A nanobody against a Streptomyces LexA DNA-binding domain

The chemical problem at this site was one of mixed surfaces. Oily side chains, which favor burial, lay beside exposed backbone and positively charged arginines, which need water or a polar partner. A binder had to accommodate all of them at once. The target was a LexA repressor DNA-binding domain-containing protein from Streptomyces, and the binder was a nanobody. All structures here were computed, and every effect on binding was estimated from those models rather than measured.

The target sequence: MNEVPTERQVQILRAIRSWIAEHGEGPSLRQIGDLVGLSSTASVAYQLARMEELGMISRSARRWHSVRLGG

The starting nanobody: QVQLVESGGGSVQAGGSLRLSCAASGNTSRVFAMGWFRQGPGKEREGVASILRLIDDTYYTDSVKGRFTISQDNAKNTIYLQMNSLKPEDTAMYFCAGARPIPFGVLRPEDVDYWGRGTQVTVSS

Computed backbone of the complex, before any changes:
């Protein structure tokens, strides 16, 4: 049972945080992958799903996504 | 179940300093953001400072930037608010807040999953 965020998940969180600070909108799966060195958007989506299960992010929490994605 | 207990409030003269503490207990493994709110007389409760616990990143409302510092001690499940250069307009009930989703910014009331009972800060001229 994985109750603790992984190093990869923390890395993804930092990438999302930095992207939003720079661009004012949430990054795409491809953009996240490029930032953290994951070559597959499926791998990024898997990690985001795990992060959501932990409560690190929310699928309905448009407040961390860009205005375009949250709008 | 999460409980948040604030301490460190009190009265000080303008220009003074106070340090607030908020200890979190219970099932805190999923509380990824914490922060401080305040509510002055006749005003709405407003976010003051927030911290993303996993990445130790902080956010402040403009009126307190340069004067207030939020920090954490993860070993104690505690956050702090160091308040310097206090002004009479900082007088308010200060509330600790916890959120499970990470809201990338100063927490808003609708983001909050858990509230503390509050601690009074009074700044006299």
């Amino acid at each position: 049972m994985n109750e603790v965020p992984t190093e990869r998940q923390v890395q993804i969180l930092r990438a999302i945080r930095s992207w939003i600070a720079e661009h004012g909108e949430g990054p795409s799966l491809r953009q996240i992958g490029d930032l953290v060195g994951l070559s597959s958007t499926a791998s990024v989506a898997y990690q985001l799903a795990r992060m959501e299960e932990l409560g690190m992010i929310s699928r309905s929490a448009r407040r961390w996504h860009s205005v375009r994605l949250g709008g | 179940q999460v409980q948040l207990v604030e301490s460190g409030g009190g009265s000080v003269q303008a220009g003074g300093s106070l340090r607030l503490s908020c200890a979190a207990s219970g099932n805190t493994s999923r509380v990824f953001a914490m922060g401080w709110f305040r509510q002055g007389p006749g005003k709405e409760r407003e976010g003051v400072a927030s911290i993303l616990r996993l990445i130790d990143d902080t956010y402040y409302t403009d009126s307190v930037k340069g004067r207030f510092t939020i920090s954490q001690d993860n070993a104690k499940n505690t956050i702090y608010l160091q308040m310097n250069s206090l002004k009479p307009e900082d007088t308010a009930m200060y509330f600790c807040a916890g959120a499970r989703p990470i809201p990338f910014g100063v927490l808003r009331p609708e983001d909050v999953d858990y509230w503390g009972r509050g601690t009074q800060v009074t700044v006299s001229s």

Residues are numbered sequentially along each chain, without an antibody numbering scheme. At the start, the binder's CDR1 loop lay against target residues 53 to 56, CDR2 met the helix carrying Leu13 and Arg17, and CDR3 reached both that helix and the loop around Met56. Each mutant was made from the best design so far, the template, and compared with it.

Swapping in threonine in place of Asp57 and glycine in place of Pro101 left the nanobody a weaker predicted binder. Asp57, in CDR2, had formed a salt bridge with the target's Arg17, while Pro101, in CDR3, had rested on the target's Ser58. The mutant had no reliable pose. Glycine may have loosened the loop, but the two effects could not be separated.

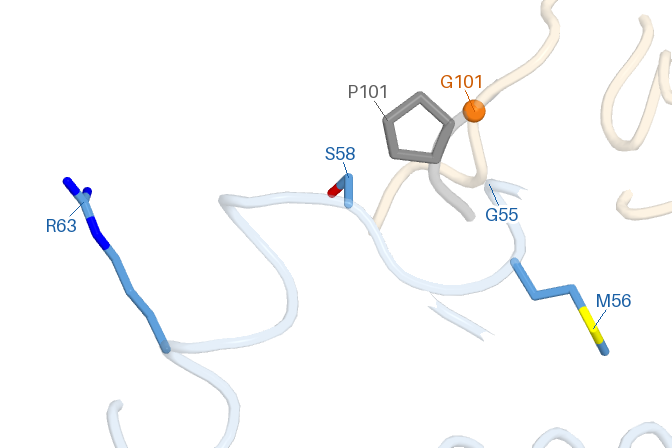
Glycine in place of Pro101 near target Gly55, Met56 and Ser58, with the old side chain gray, the new one orange and the target's residues blue. The close-ups each come from a single predicted structure, whose polar contacts are dashed; the description keeps to bonds found in a majority of the models.

Relative to the template, leucine in place of Phe32 made the predicted interaction weaker. This CDR1 ring had covered the target's Pro5, Leu54, Gly55 and Met56, and without it no dependable complex emerged. Leucine is also hydrophobic, so the patch probably favored a broad, flat face.

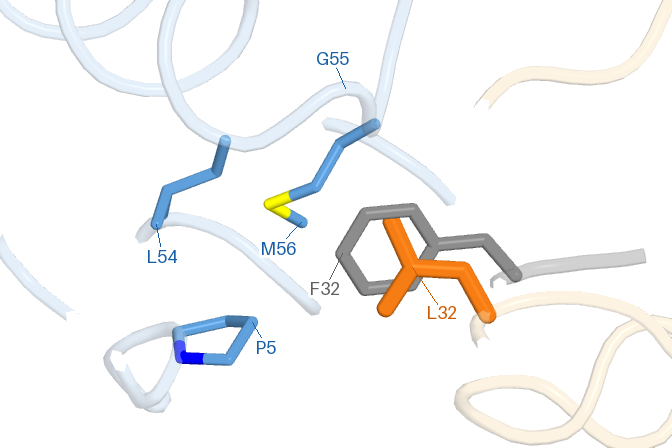
Leucine in place of Phe32, with target Pro5, Leu54, Gly55 and Met56.

Once lysine was introduced in place of Phe104, the nanobody was predicted to bind more weakly. From CDR3, the ring had touched the target's Leu13, Ile16, Arg17, Ile20 and Trp64. The mutant could not be placed with confidence, plausibly because a flexible, positive side chain suited neither the oily patch nor the arginine beside it.

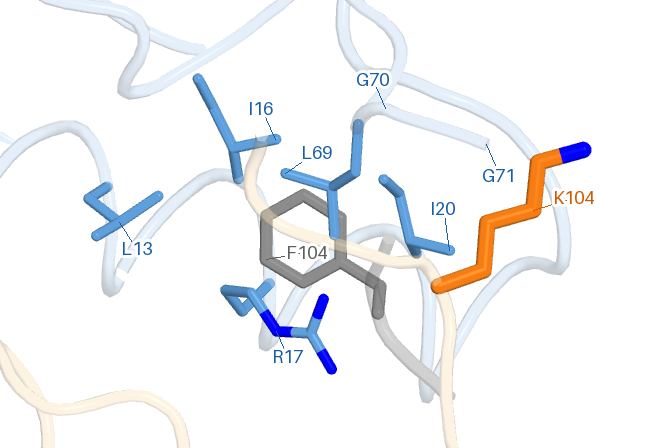
Lysine in place of Phe104, with target Leu13, Ile16, Arg17 and Ile20.

In this binder, alanine in place of Asp57 greatly boosted predicted binding. The salt bridge with the target's Arg17 disappeared, yet alanine still packed against that residue. A salt bridge must repay the cost of stripping water from its charges, and perhaps this one had not. The earlier threonine had also removed the charge, but it was larger and came with a second edit. The alanine mutant became the template.

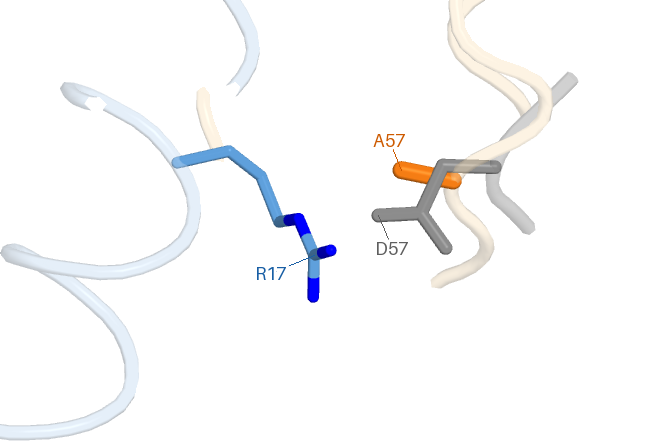
Alanine in place of Asp57, with target Arg17.

Swapping in leucine in place of Phe104 and glutamate in place of Asp111 gave a much weaker predicted binder. Glutamate preserved the salt bridge that Asp111, in CDR3, made with the target's Arg63. Leucine touched the target's Ile20 and Trp64 but gave up Leu13, Ile16 and Arg17. The binder's Leu54 and Ile55 also lost contact with target Leu13 and Arg17, respectively. The lost packing pointed toward the leucine, though this pair could not prove it.

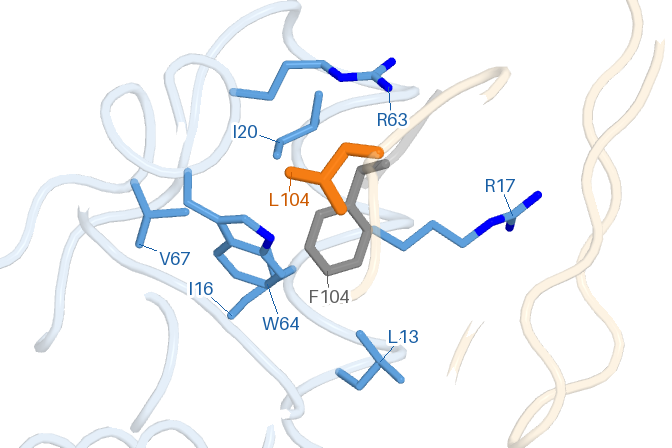
Leucine in place of Phe104, with target Leu13, Ile16, Arg17, Ile20 and Trp64.

Compared with the template, glutamine in place of Ala33 and threonine in place of Gly105 made the modelled interaction stronger. Neither position, in CDR1 and CDR3 respectively, touched the target consistently before or after, so contacts did not explain the gain. Replacing glycine can steady a loop, but neither edit could be credited alone. Both were carried forward.

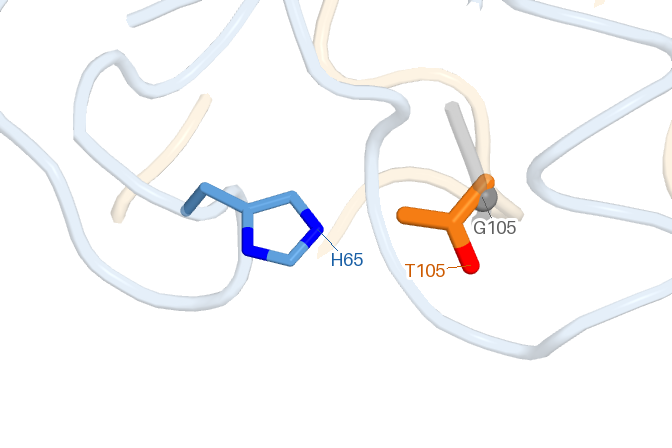
Threonine in place of Gly105, with target His65.

Once alanine in place of the binder's Leu54 and leucine in place of Phe104 were introduced, predicted binding became far weaker. That CDR2 leucine had packed against the target's Pro5, Leu13 and Met56, and Phe104 had shared Leu13 with it. No trustworthy pose remained. Shrinking both side chains probably left too little to cover the hydrophobic surface.

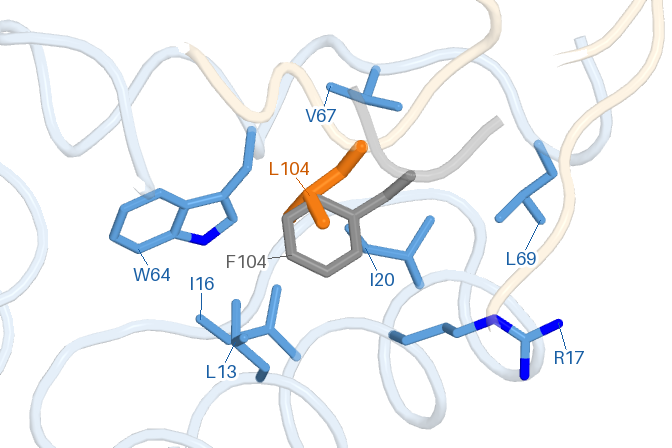
Leucine in place of Phe104, with target Leu13, Ile16, Arg17 and Ile20.

In this binder, isoleucine in place of Phe32 together with tyrosine in place of Phe104 sharply reduced predicted binding. The rings had covered the target's Leu54 to Met56 and its Leu13 to Ile20 patch, respectively, and the mutant found no convincing pose. Isoleucine lacked a flat face, while tyrosine brought a hydroxyl toward oily surroundings. Either might have been responsible.

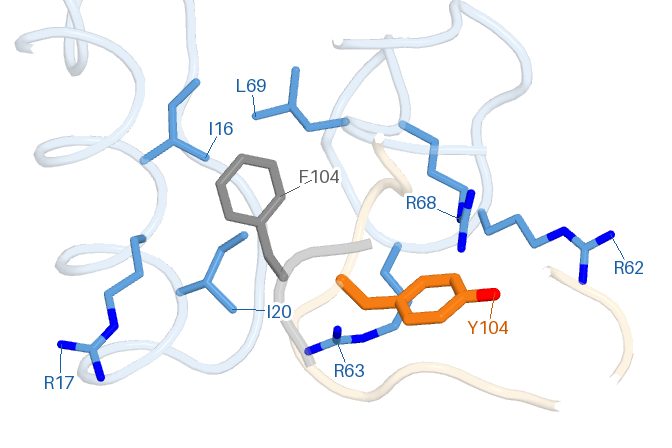
Tyrosine in place of Phe104, with the mutant laid onto the template's pose near target Ile16, Arg17 and Ile20.

Swapping in tyrosine in place of Pro101 and threonine in place of Pro103 left a weaker binder in the model. Pro101 had touched the target's Ile57 and Ser58, whereas tyrosine touched Gly55 and Ser58. Position 103 made no lasting contact either way, and the binder's Phe32 regained target Pro5. These exchanges did not obviously explain the decline, although losing two prolines may have made CDR3 floppier.

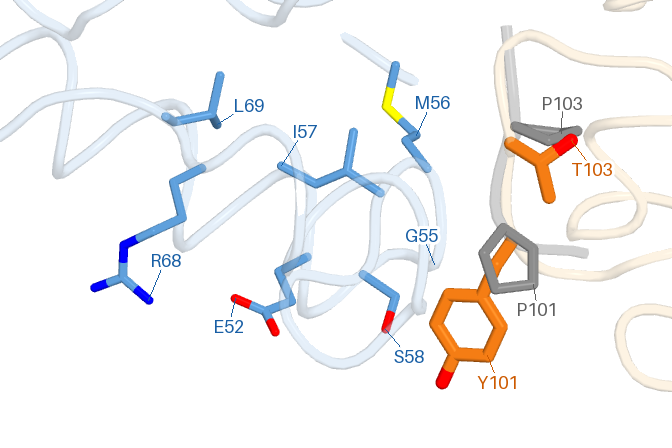
Tyrosine in place of Pro101 and threonine in place of Pro103, with target Gly55, Ile57 and Ser58.

Relative to the template, isoleucine in place of Val112 made the predicted interaction much weaker. Neither side chain held any contact with the target. Elsewhere in CDR3, however, Ile102 lost its backbone-to-backbone hydrogen bond with the target's Met56. One extra methylene may have disturbed the loop's internal packing enough to misalign that bond.

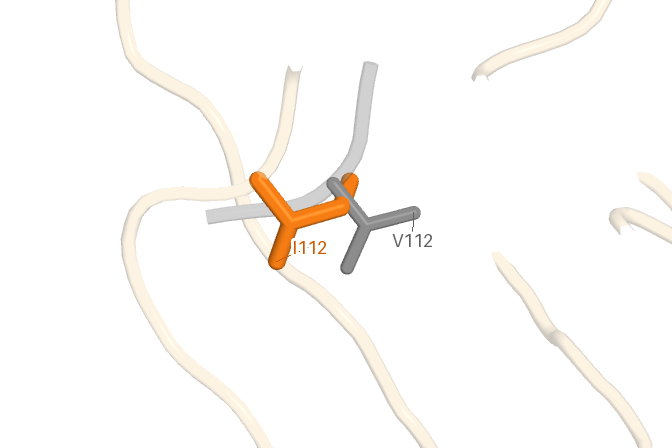
Isoleucine in place of Val112, with no target residue close enough to be drawn.

With arginine in place of Ala57 and serine in place of Arg100, the nanobody became a far weaker predicted binder. Ala57 had sat against the target's Arg17, and Arg100, in CDR3, had only grazed target Gly55 and Met56. The mutant's pose was uncertain. Crowding one arginine against another was a plausible cause, though the serine could also have contributed.

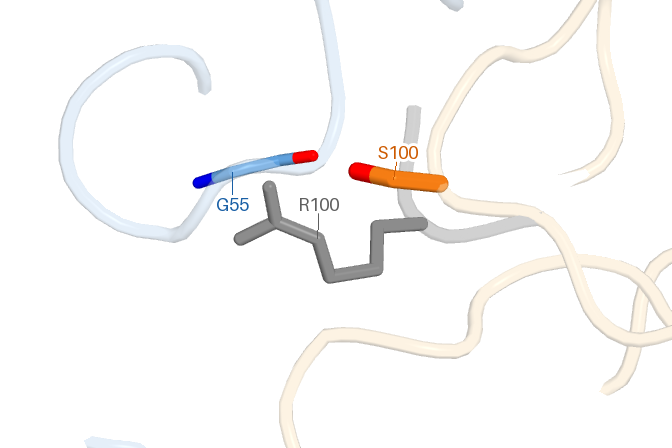
Serine in place of Arg100, with the mutant laid onto the template's pose near target Gly55.

In this binder, proline in place of Leu107 greatly reduced computed binding. This CDR3 position had no regular target contact in either form, and the only change was that the binder's Phe32 picked up target Pro5. The contacts offered no explanation, though proline may have restricted the backbone unfavorably.

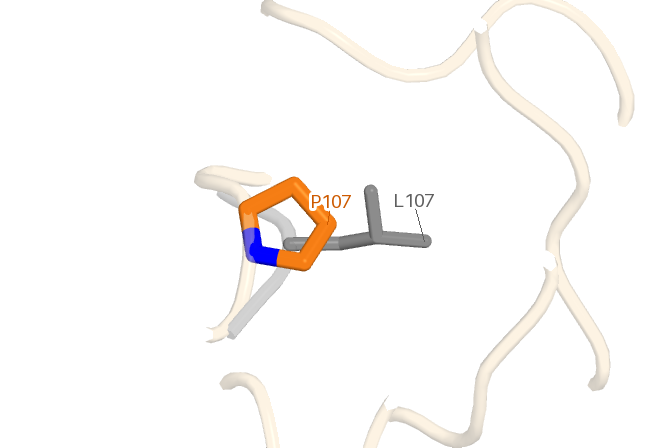
Proline in place of Leu107, with the old binder laid onto the new pose and no target residue close enough to be drawn.

Swapping in leucine in place of Phe104, this time alone, left a much weaker predicted binder. Of the target's Leu13, Ile16, Arg17 and Ile20, leucine retained only Ile20. The pose shifted, and the binder's Ile102 lost both its packing on target Leu13 and its backbone bond to Met56. New contacts from binder Phe32 to target Pro5, and from binder Pro101 to target Met56, did not compensate. The ring seemed to help position the whole loop.

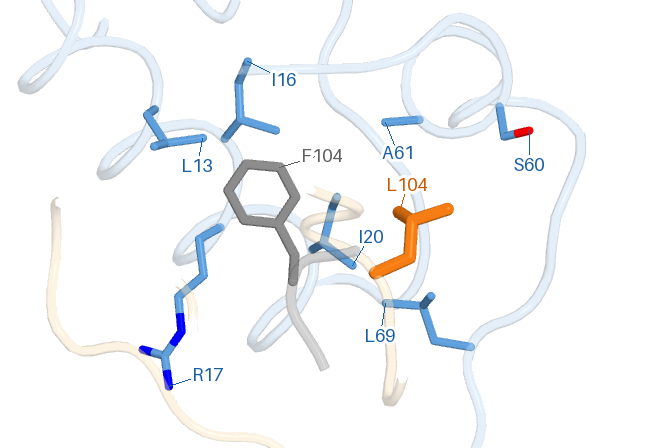
Leucine in place of Phe104, with target Leu13, Ile16, Arg17 and Ile20.

Against the template, asparagine in place of Tyr59 made the modelled interaction far weaker. This CDR2 tyrosine had only brushed the target's Arg17, whereas asparagine hydrogen-bonded to it, and the binder's Arg30 gained a bond to the backbone of target Glu53. But in CDR3, Ile102 lost its backbone bond to target Met56, and Phe104 left target Leu13 and Ile16. Those losses apparently outweighed the new hydrogen bonds.

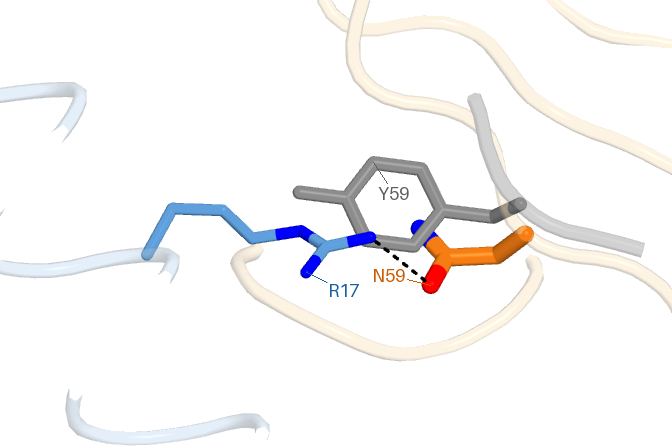
Asparagine in place of Tyr59, with target Arg17.

Once tyrosine in place of Ile55 and threonine in place of Glu110 were introduced, the nanobody was predicted to bind much more weakly. Ile55, in CDR2, had nestled against the target's Leu13, Arg14 and Arg17, while Glu110, in CDR3, had scarcely reached target Arg62. No credible pose resulted. Tyrosine may have been too bulky against the helix, but the lost negative charge could also have mattered.

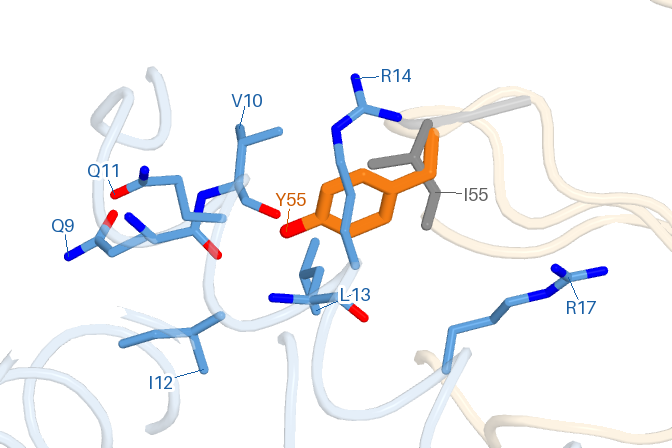
Tyrosine in place of Ile55, with the mutant laid onto the template's pose near target Leu13, Arg14 and Arg17.

In this binder, tryptophan in place of Phe32 did not appreciably alter predicted binding. It kept the target's Leu54 and Met56, traded Gly55 for Pro5, and hydrogen-bonded to the backbone of target Leu54. The binder's own Leu54 also reached target Val10. Set beside the leucine result, this suggested that an aromatic face mattered more than ring size. The template kept phenylalanine.

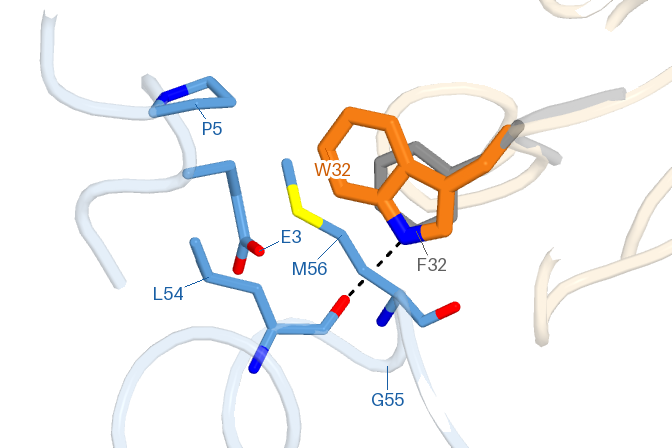
Tryptophan in place of Phe32, with target Pro5, Leu54, Gly55 and Met56.

Swapping in isoleucine in place of Leu52 and valine in place of Pro103 gave a stronger predicted binder. In CDR2, position 52 lost its marginal contact with the target's Leu13. In CDR3, valine packed against the target's Arg63, where proline had made no steady contact. The pose shifted, and the binder's Phe104 let go of target Leu13. The valine contact may have helped, but the edits were not tested separately, and both entered the template.

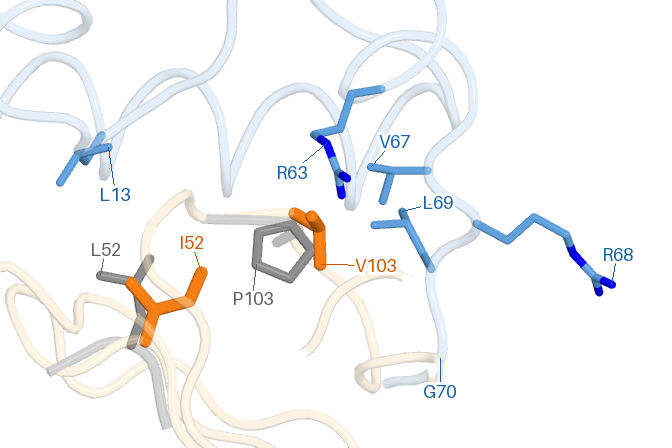
Isoleucine in place of Leu52 and valine in place of Pro103, with target Leu13 and Arg63.

Relative to this template, valine in place of Phe104 and valine in place of Thr105 made the predicted interaction much weaker. Phe104 had covered the target's Ile16, Arg17 and Ile20, and Thr105 had by now settled against target Val67. The mutant had no reliable pose. Loss of the ring fitted the earlier results, although removing threonine's hydroxyl might have added to the damage.

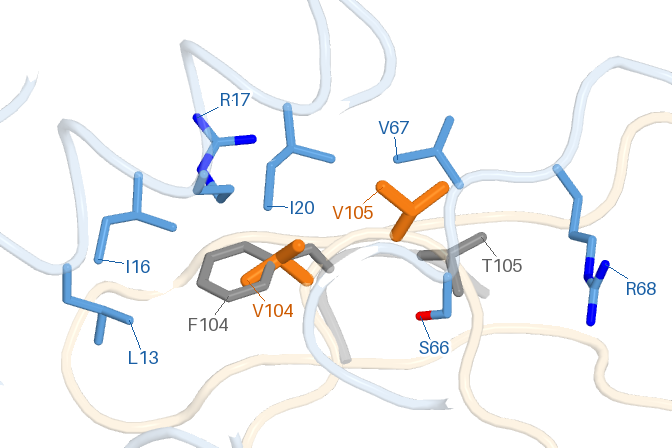
Valine in place of both Phe104 and Thr105, with target Ile16, Arg17, Ile20 and Val67.

Once aspartate was introduced in place of both Ile55 and Val103, the nanobody became a far weaker predicted binder. Asp55 formed salt bridges with the target's Arg14 and Arg17 but gave up isoleucine's packing on target Leu13, which the binder's Leu54 also lost. Asp103 still lay against target Arg63. The binder's Phe32 and Phe104 regained target Pro5 and Leu13, respectively, and its Ile102 gained a backbone hydrogen bond to target Trp64. Even so, the new charges probably cost more in lost water and hydrophobic packing than they returned.

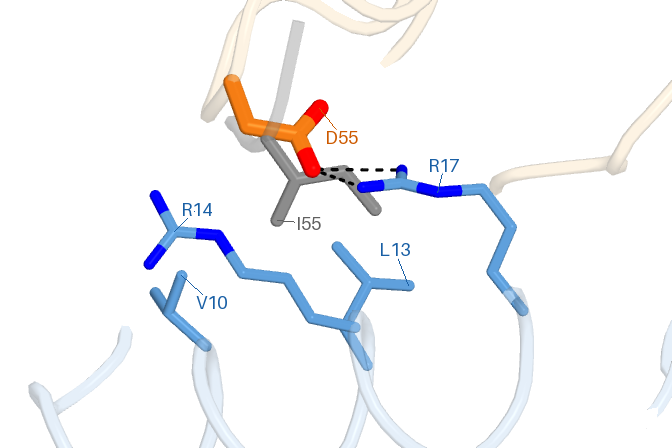
Aspartate in place of Ile55, with target Leu13, Arg14 and Arg17.

The best design overall was therefore the template carrying Gln33, Ile52, Ala57, Val103 and Thr105. It had a confidently modelled interface and was predicted to bind far better than the starting nanobody.

Its sequence: QVQLVESGGGSVQAGGSLRLSCAASGNTSRVFQMGWFRQGPGKEREGVASIIRLIDATYYTDSVKGRFTISQDNAKNTIYLQMNSLKPEDTAMYFCAGARPIVFTVLRPEDVDYWGRGTQVTVSS

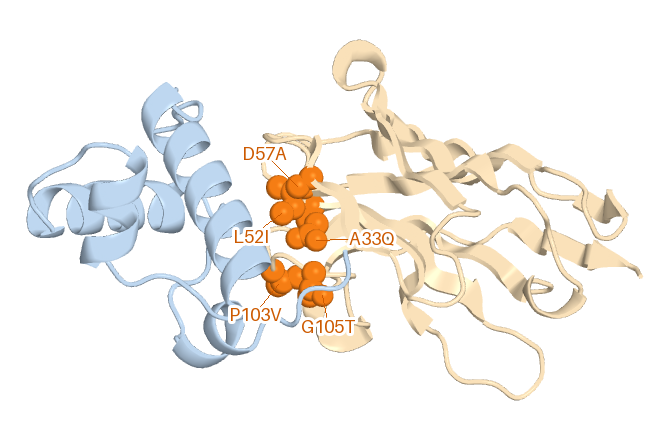
The whole final complex, with the target pale blue, the binder pale orange and the side chains that differ from the start as orange spheres.

For this target, the predictions favored hydrophobic coverage held in place by a well-positioned CDR3. On the binder, that meant phenylalanine at 104 against target Ile16, Arg17 and Ile20, an aromatic ring at 32 beside target Met56, and aliphatic Leu54 and Ile55 over target Leu13. Around the target's Arg17, they favored a small, neutral alanine at 57 and tyrosine at 59. The best design also kept Ile102's backbone bond to target Met56, with Val103 packed on target Arg63 and Asp111 salt-bridged to it.

The predictions argued against shrinking the aromatic side chains, and against adding acids simply because the target offered arginines. They also counselled care at binder positions 107 and 112, where edits away from the target were costly. Extra hydrogen bonds and salt bridges did not make up for lost packing in these models.